Editing a nanobody against a Sel1 repeat protein

The target is a Sel1 repeat family protein from Bradyrhizobium sp. STM 3809. Its sequence is: MRRRSKIAVAVVAFVFGAATADARPRGDGWAAFARGDYLRAAALLAPIAHRGDPRAMTALGYMYGHGFGVPQSYESAVELYIAAAESGEPAAQYLLGLSYDKGHGVGQDDVLAYKWLSLAAAAAPGHQREPYLRIRDAVAFKMSPDEVVEGQRLALEWRRGQSSRAKLIAPEAGL

The site is a mostly helical surface that mixes nonpolar and charged side chains. The binder is a nanobody of 113 residues, which starts as: DVQLVESGGGLVQPGGSLRLSCAASESFFKHRAMAWYRQGPGEQRELVAVIYYSGLTFYADSVKGRFTISRDNAKNMVYLLMSNLRPEDTAVYYCNRFYSRPWGQGTQVTVSS

Predicted structure:
Amino acid sequence: MRRRSKIAVAVVAFVFGAATADARPRGDGWAAFARGDYLRAAALLAPIAHRGDPRAMTALGYMYGHGFGVPQSYESAVELYIAAAESGEPAAQYLLGLSYDKGHGVGQDDVLAYKWLSLAAAAAPGHQREPYLRIRDAVAFKMSPDEVVEGQRLALEWRRGQSSRAKLIAPEAGL
Amino acid sequence: DVQLVESGGGLVQPGGSLRLSCAASESFFKHRAMAWYRQGPGEQRELVAVIYYSGLTFYADSVKGRFTISRDNAKNMVYLLMSNLRPEDTAVYYCNRFYSRPWGQGTQVTVSS
């Protein structure tokens, strides 16, 4: 098993896994995504993503980021991750954090990577939290103390504003 | 600090057309998917159309084939061309980033029955 393929499969299972009860597959698109049939997954999930489903946005973004079932595009991936991350989707917050850490589709920025990875870890259920923290801490290792404090401040500021955003735009109400 | 301004609404007869405009600051607009939403009287705000920075577009089923979203990235503008308008399209229309606030004042579209 190639390291690149093994890492991609592990990220998909870890980030999008079926362990959450409310993440149950809702038709052929999610089943196709879970088994790696990305051509079918992209075709079936894209309409769902564009109607505002944050999980579908995240999955479609992931497929763009890797060129799975669609031509590879970091810019398209980040556009979808930002939309889903701002709605509070933990998987998107994690992938957005990674995008800032790598400079994929956005300029590299450790402070913003730290912010989004911290938010992802705070929202992550169960065993997903520790791996997210480990990645955040790896980013923090490259940062000055002042940059870490700024990343923490930005995460708290975002969290403080979240109830106002949710009140104005229900994630699925506008569908 | 004003991040976006909607305009172009008005009163129109059924079957008519309107073009809505949204001006945004560069920092609000760049690398962001933009969307039009609408809110009728006593209703929740609903998504009408989305356009990605790349130019890819998606529409709510209720407006597909009648509405066209477009953007000018050089001018930081988003547009919604509404054709074949129906009374049920009567709403305040809002432009925003696909997931985000703040909301502008919106622009009223009224389709007289």

Nothing here is measured: all structures and outcomes come from a model that predicts structures. Numbering is sequential along each chain rather than by an antibody scheme. Each step edits the template, meaning the best binder so far. The starting nanobody has no reliable placement on the target.

Q: Step 1 is Arg32Gln in CDR1, where the arginine's contacts are unknown. What does removing its charge do?

A: The edit is predicted to be deleterious. The variant cannot be placed reliably either, so no contact explains the loss.

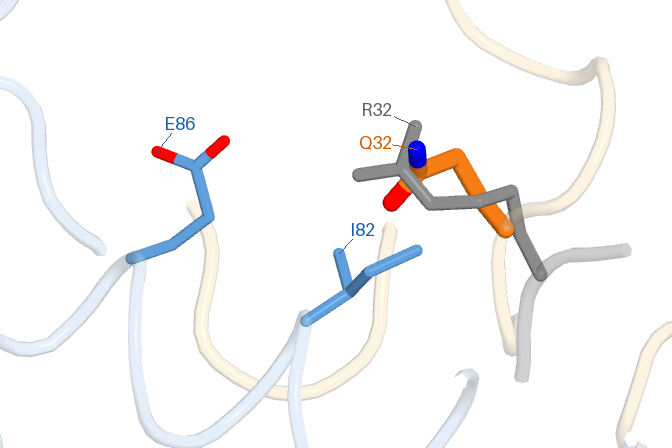
Arg32Gln, with the old side chain in gray, the new one in orange, and target Ile82 and Glu86 in blue. The close-ups each come from a single predicted structure, whose polar contacts are dashed; the discussion ignores those that don't recur across predictions.

Q: Step 2, Phe58Gln, replaces a CDR2 ring with no assignable partners. How does a polar amide compare?

A: It comes out behind in the prediction. The binding mode remains uncertain, as does the cause.

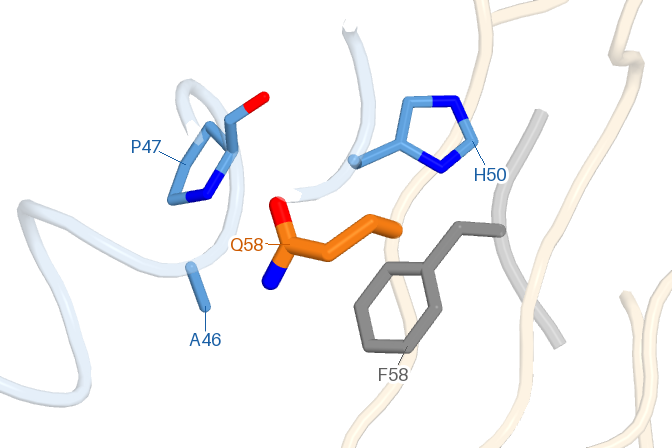
Phe58Gln with target Ala46, Pro47 and His50.

Q: Step 3 is Phe58Leu, at the same unplaced ring. What about an aliphatic side chain?

A: Predicted affinity falls, still without a dependable pose. Since leucine is also nonpolar, the ring's shape or size may matter.

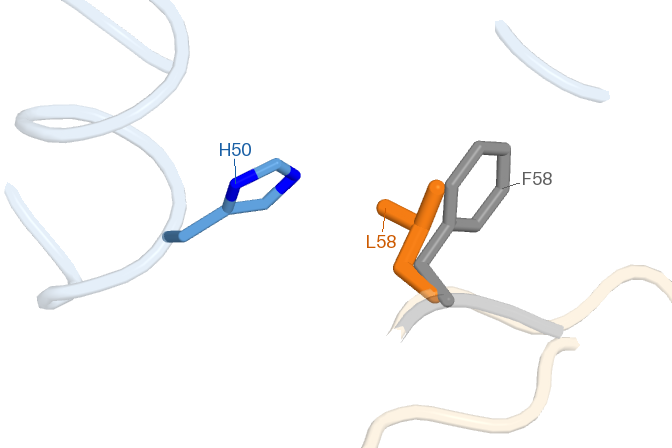
Phe58Leu near target His50, with the old binder laid onto the new pose.

Q: Step 4 is Ser54Tyr, at a CDR2 serine whose contacts are unresolved. What does added bulk do?

A: It is expected to hurt, and there is no trustworthy interface to show why. The starting sequence remains the template.

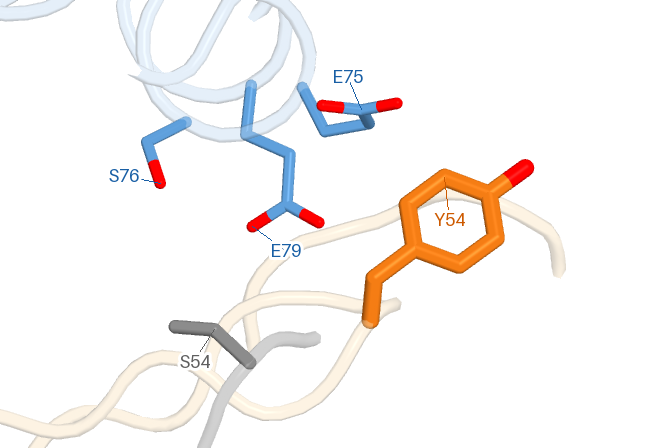
Ser54Tyr with target Glu75, Ser76 and Glu79.

Q: Step 5 is Leu56Asn/Tyr99Trp, in CDR2 and CDR3. Neither old residue has known contacts. How does the pair fare?

A: It is predicted to bind far better and becomes the template, now with a credible pose. Trp99 hydrogen bonds to the backbone of target His50 and lies against target Arg51, Gly52, Met57 and Leu175, while Asn56 only grazes target Tyr64. The indole, with its broad face and NH donor, could plausibly anchor the binder, but neither edit is tested alone.

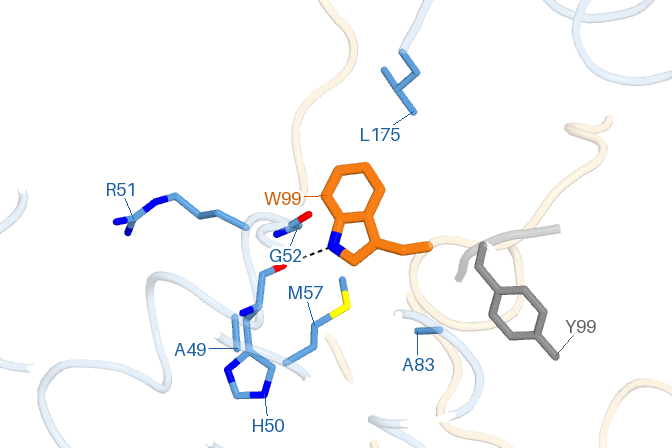
Tyr99Trp with target Ala49, His50, Arg51, Gly52, Met57, Ala83 and Leu175.

Q: Step 6 is Ala33His. This CDR1 alanine rests against target Glu79 and hydrogen bonds to it through the backbone. What happens with an imidazole?

A: Predicted affinity falls sharply, and the pose becomes uncertain. The close backbone approach probably leaves little room for a ring.

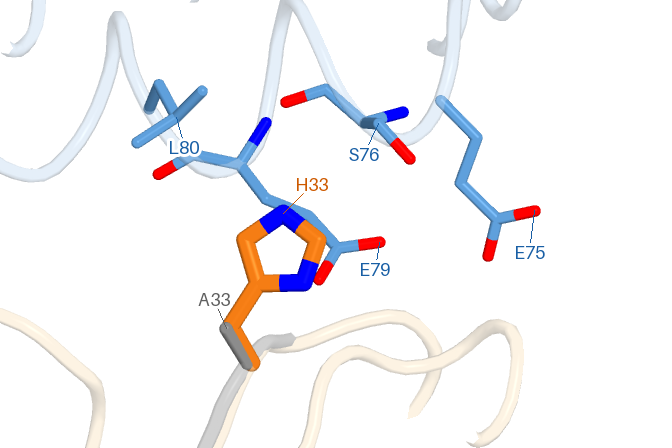
Ala33His laid onto the earlier pose, with target Glu75, Ser76, Glu79 and Leu80.

Q: Step 7 is Phe98Trp. The CDR3 phenylalanine sits among target His50, Met57, Leu80 and Ala83. How does a larger aromatic do?

A: It comes out far behind in the prediction, with no reliable placement. This largely nonpolar pocket may be too tight for an indole.

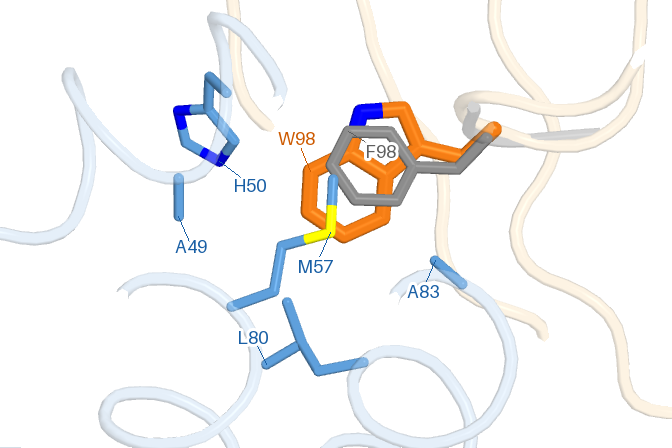
Phe98Trp with target Ala49, His50, Met57, Leu80 and Ala83.

Q: Step 8, Phe98Ile, swaps the ring in that pocket for a smaller, branched side chain. What follows?

A: The variant is predicted to bind much worse and loses its defined pose. Nonpolar character alone seems insufficient, perhaps because isoleucine lacks the ring's reach and flat face.

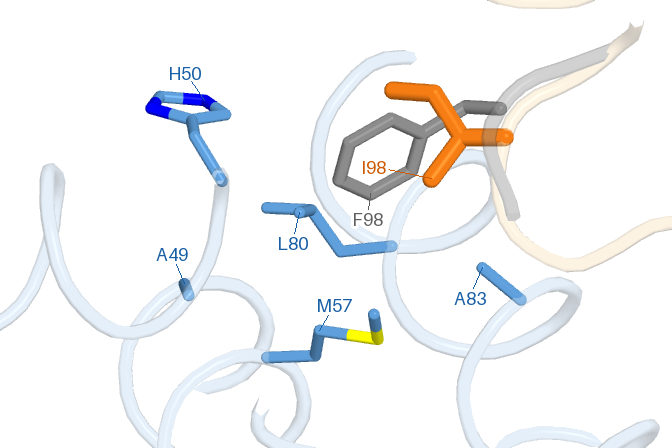
Phe98Ile laid onto the earlier pose, with target His50, Met57, Leu80 and Ala83.

Q: Step 9 is Tyr53Phe/Phe98Tyr. Tyr53 in CDR2 leans on target Glu75 and makes a backbone hydrogen bond to target Glu79, while Phe98 occupies its pocket. What comes of removing one hydroxyl and adding another?

A: The pair is predicted to be strongly deleterious, and the binder's position is no longer clear. Burying a hydroxyl at position 98 could be costly, though the two effects cannot be separated.

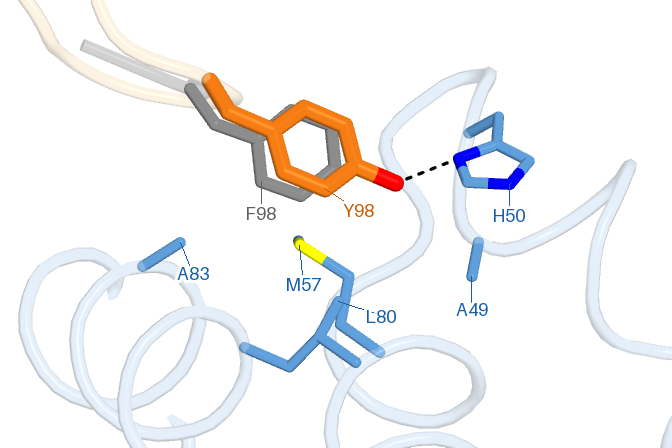
Phe98Tyr with target Ala49, His50, Met57, Leu80 and Ala83.

Q: Step 10, Tyr53Ser, removes the ring that lies against target Glu75. How does a short polar side chain compare?

A: Predicted affinity rises, and the edit joins the template. The pose shifts, with Ser53 keeping the backbone bond to target Glu79 and adding one from its side chain. A hydroxyl close to the backbone probably suits this carboxylate better than a long ring does.

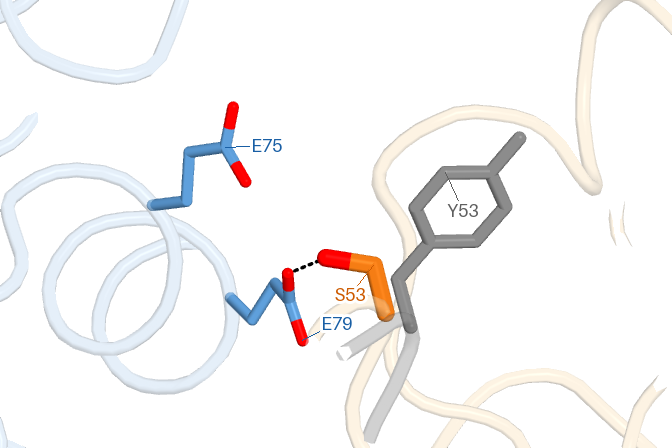
Tyr53Ser with target Glu75 and Glu79.

Q: Step 11 is Phe98Asn. The ring still contacts target His50, Met57, Leu80 and Ala83. What does a small amide do there?

A: It is expected to hurt badly, and no convincing pose remains. Asparagine likely underfills the pocket and brings polar atoms against nonpolar ones.

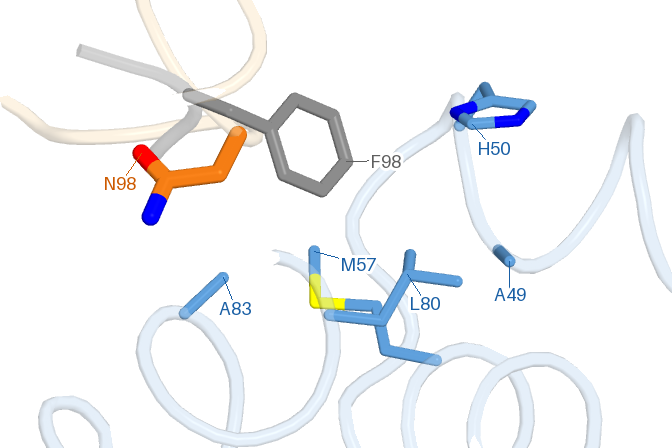
Phe98Asn with target Ala49, His50, Met57, Leu80 and Ala83.

Q: Step 12 is Arg32Gln/Phe58Tyr. Arg32 lies along target Ile82, and Phe58 covers target Pro47 and His50. What is the combined effect?

A: The variant is predicted to bind worse. Tyr58 keeps the same partners, while Gln32 only brushes target Glu79 and Ile82. Lost packing from arginine's long side chain would fit step 1, but the new hydroxyl may also contribute.

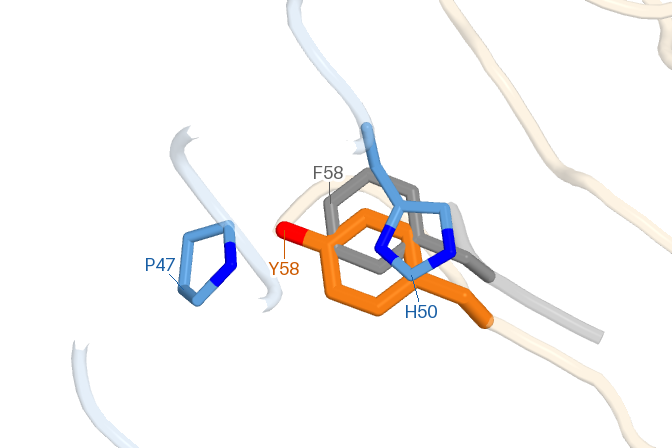
Phe58Tyr with target Pro47 and His50.

Q: Step 13 is Ser100Ala, at a CDR3 serine with no consistent target contact. What changes?

A: The edit is predicted to be neutral and is not kept. Ala100 also lacks a steady partner, which may explain the indifference. Elsewhere, binder His31 gains packing with target Val106, while binder Ala33 and Val50 lose theirs with target Glu79 and His50, respectively.

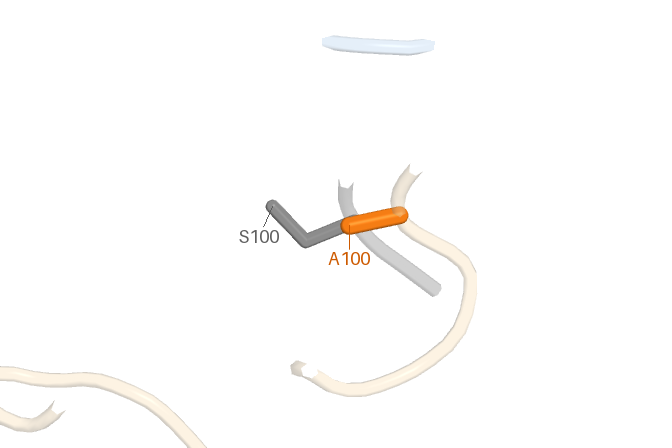
Ser100Ala, with no target residue near enough to draw.

Q: Step 14 is Ser54Ala. The serine lightly touches target Ser76. What does dropping its hydroxyl do?

A: The variant comes out ahead in the prediction and becomes the template. Ala54 merely skims target Glu75, so contacts do not explain the gain. Together with step 4, this may reflect a preference for a small nonpolar residue.

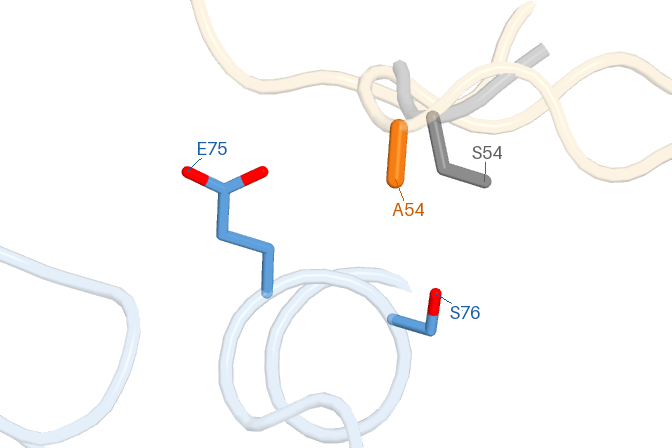
Ser54Ala with target Glu75 and Ser76.

Q: Step 15 is Ser53Thr. The serine bonds to target Glu79 through both backbone and side chain. What does an extra methyl do?

A: Predicted affinity is about unchanged, and the template keeps serine. Thr53 makes both bonds, suggesting that the short hydroxyl is what counts.

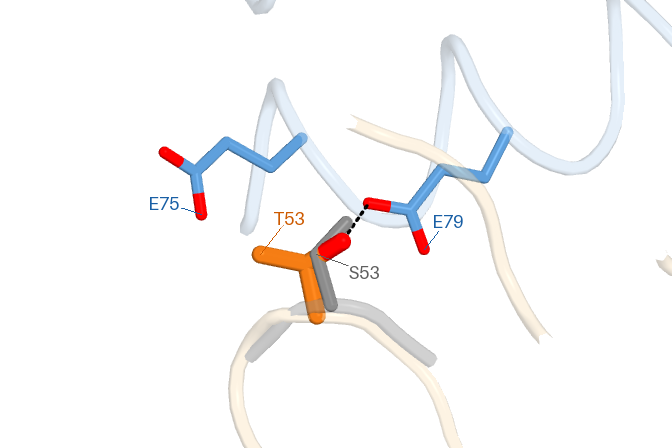
Ser53Thr with target Glu75 and Glu79.

Q: Step 16 is Ala33Asn, at the alanine that nestles against target Glu79 and bonds to it by the backbone. How does an amide fare?

A: It is predicted to bind far worse, with no settled pose. As with histidine, crowding is a likely cause.

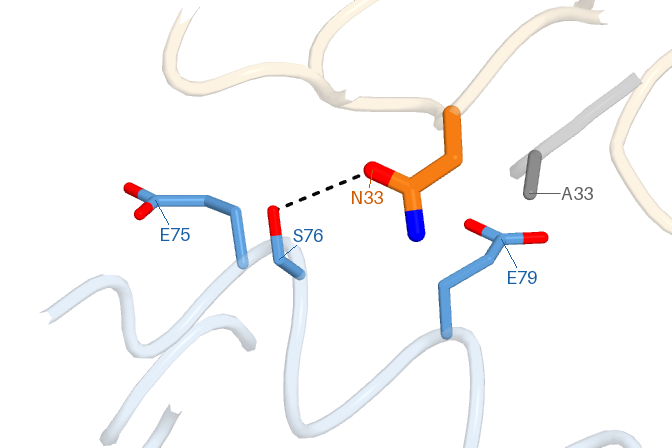
Ala33Asn with target Glu75, Ser76 and Glu79.

Q: Step 17 is Tyr52Pro. This CDR2 tyrosine hydrogen bonds to target His50 and contacts target Ser76, Glu79 and Leu80. What does proline do?

A: Predicted affinity falls steeply, and the placement becomes unreliable. Proline offers neither the aromatic ring nor the hydroxyl, and it may also distort the loop.

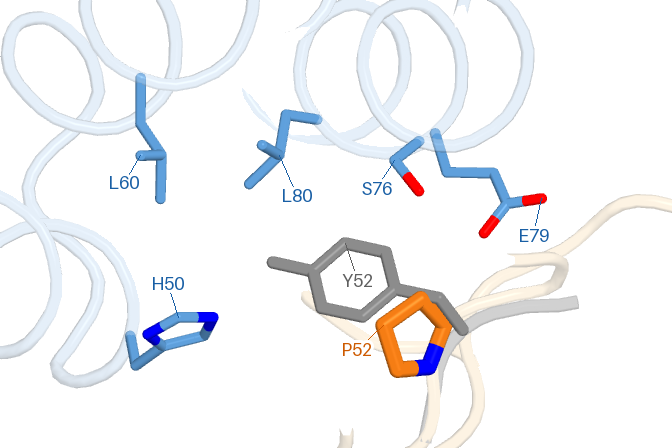
Tyr52Pro laid onto the earlier pose, with target His50, Leu60, Ser76, Glu79 and Leu80.

Q: Step 18 is His31Phe. The CDR1 histidine makes only glancing contact with target Glu79. How does a nonpolar ring compare?

A: It is predicted to be strongly deleterious. Phe31 touches the same glutamate just as lightly, so the contacts leave this loss unexplained.

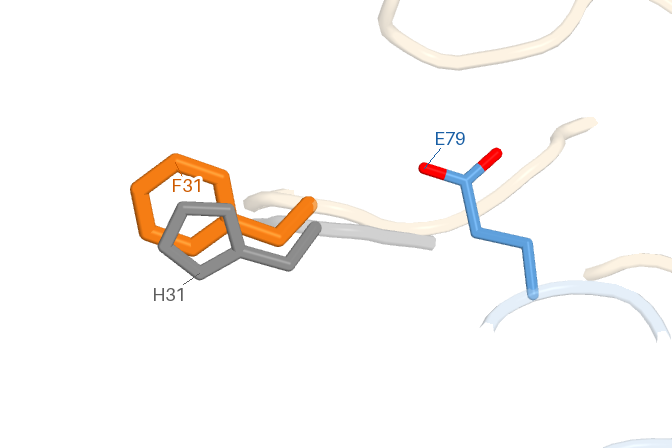
His31Phe with target Glu79.

The best design carries Tyr53Ser/Ser54Ala/Leu56Asn/Tyr99Trp. It has a confidently modelled interface and is predicted to bind far better than the start. Its sequence is: DVQLVESGGGLVQPGGSLRLSCAASESFFKHRAMAWYRQGPGEQRELVAVIYSAGNTFYADSVKGRFTISRDNAKNMVYLLMSNLRPEDTAVYYCNRFWSRPWGQGTQVTVSS

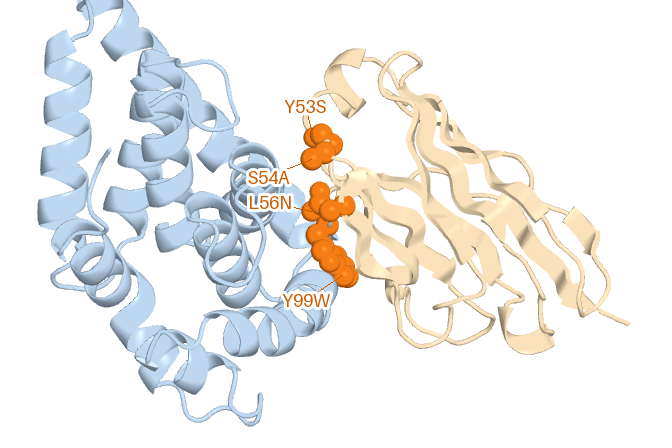
The whole complex, with the target in pale blue, the binder in pale orange and the side chains that differ from the start as orange spheres.

The predictions favor a binder that surrounds target His50 with aromatic rings. These are Phe98 in the pocket lined by target Met57, Leu80 and Ala83, Trp99 bonded to the target backbone, Tyr52 bonded to the histidine, and Phe58 over target Pro47. Binder framework residues Leu47 and Val50 also meet this histidine.

At target Glu79, they favor small residues that let the backbone approach: alanine at binder position 33 and serine or threonine at 53, with alanine beside it at 54. Around this core, binder Asn56 ends up hydrogen bonded to target Tyr64 and Ser76, while binder Arg32 and Arg101 rest on target Ile82 and Ile169, respectively.

In the binder, the predictions argue against enlarging Ala33, replacing Phe98 even with another nonpolar residue, removing the ring at 58, or placing proline at 52, tyrosine at 54, glutamine at 32 or phenylalanine at 31.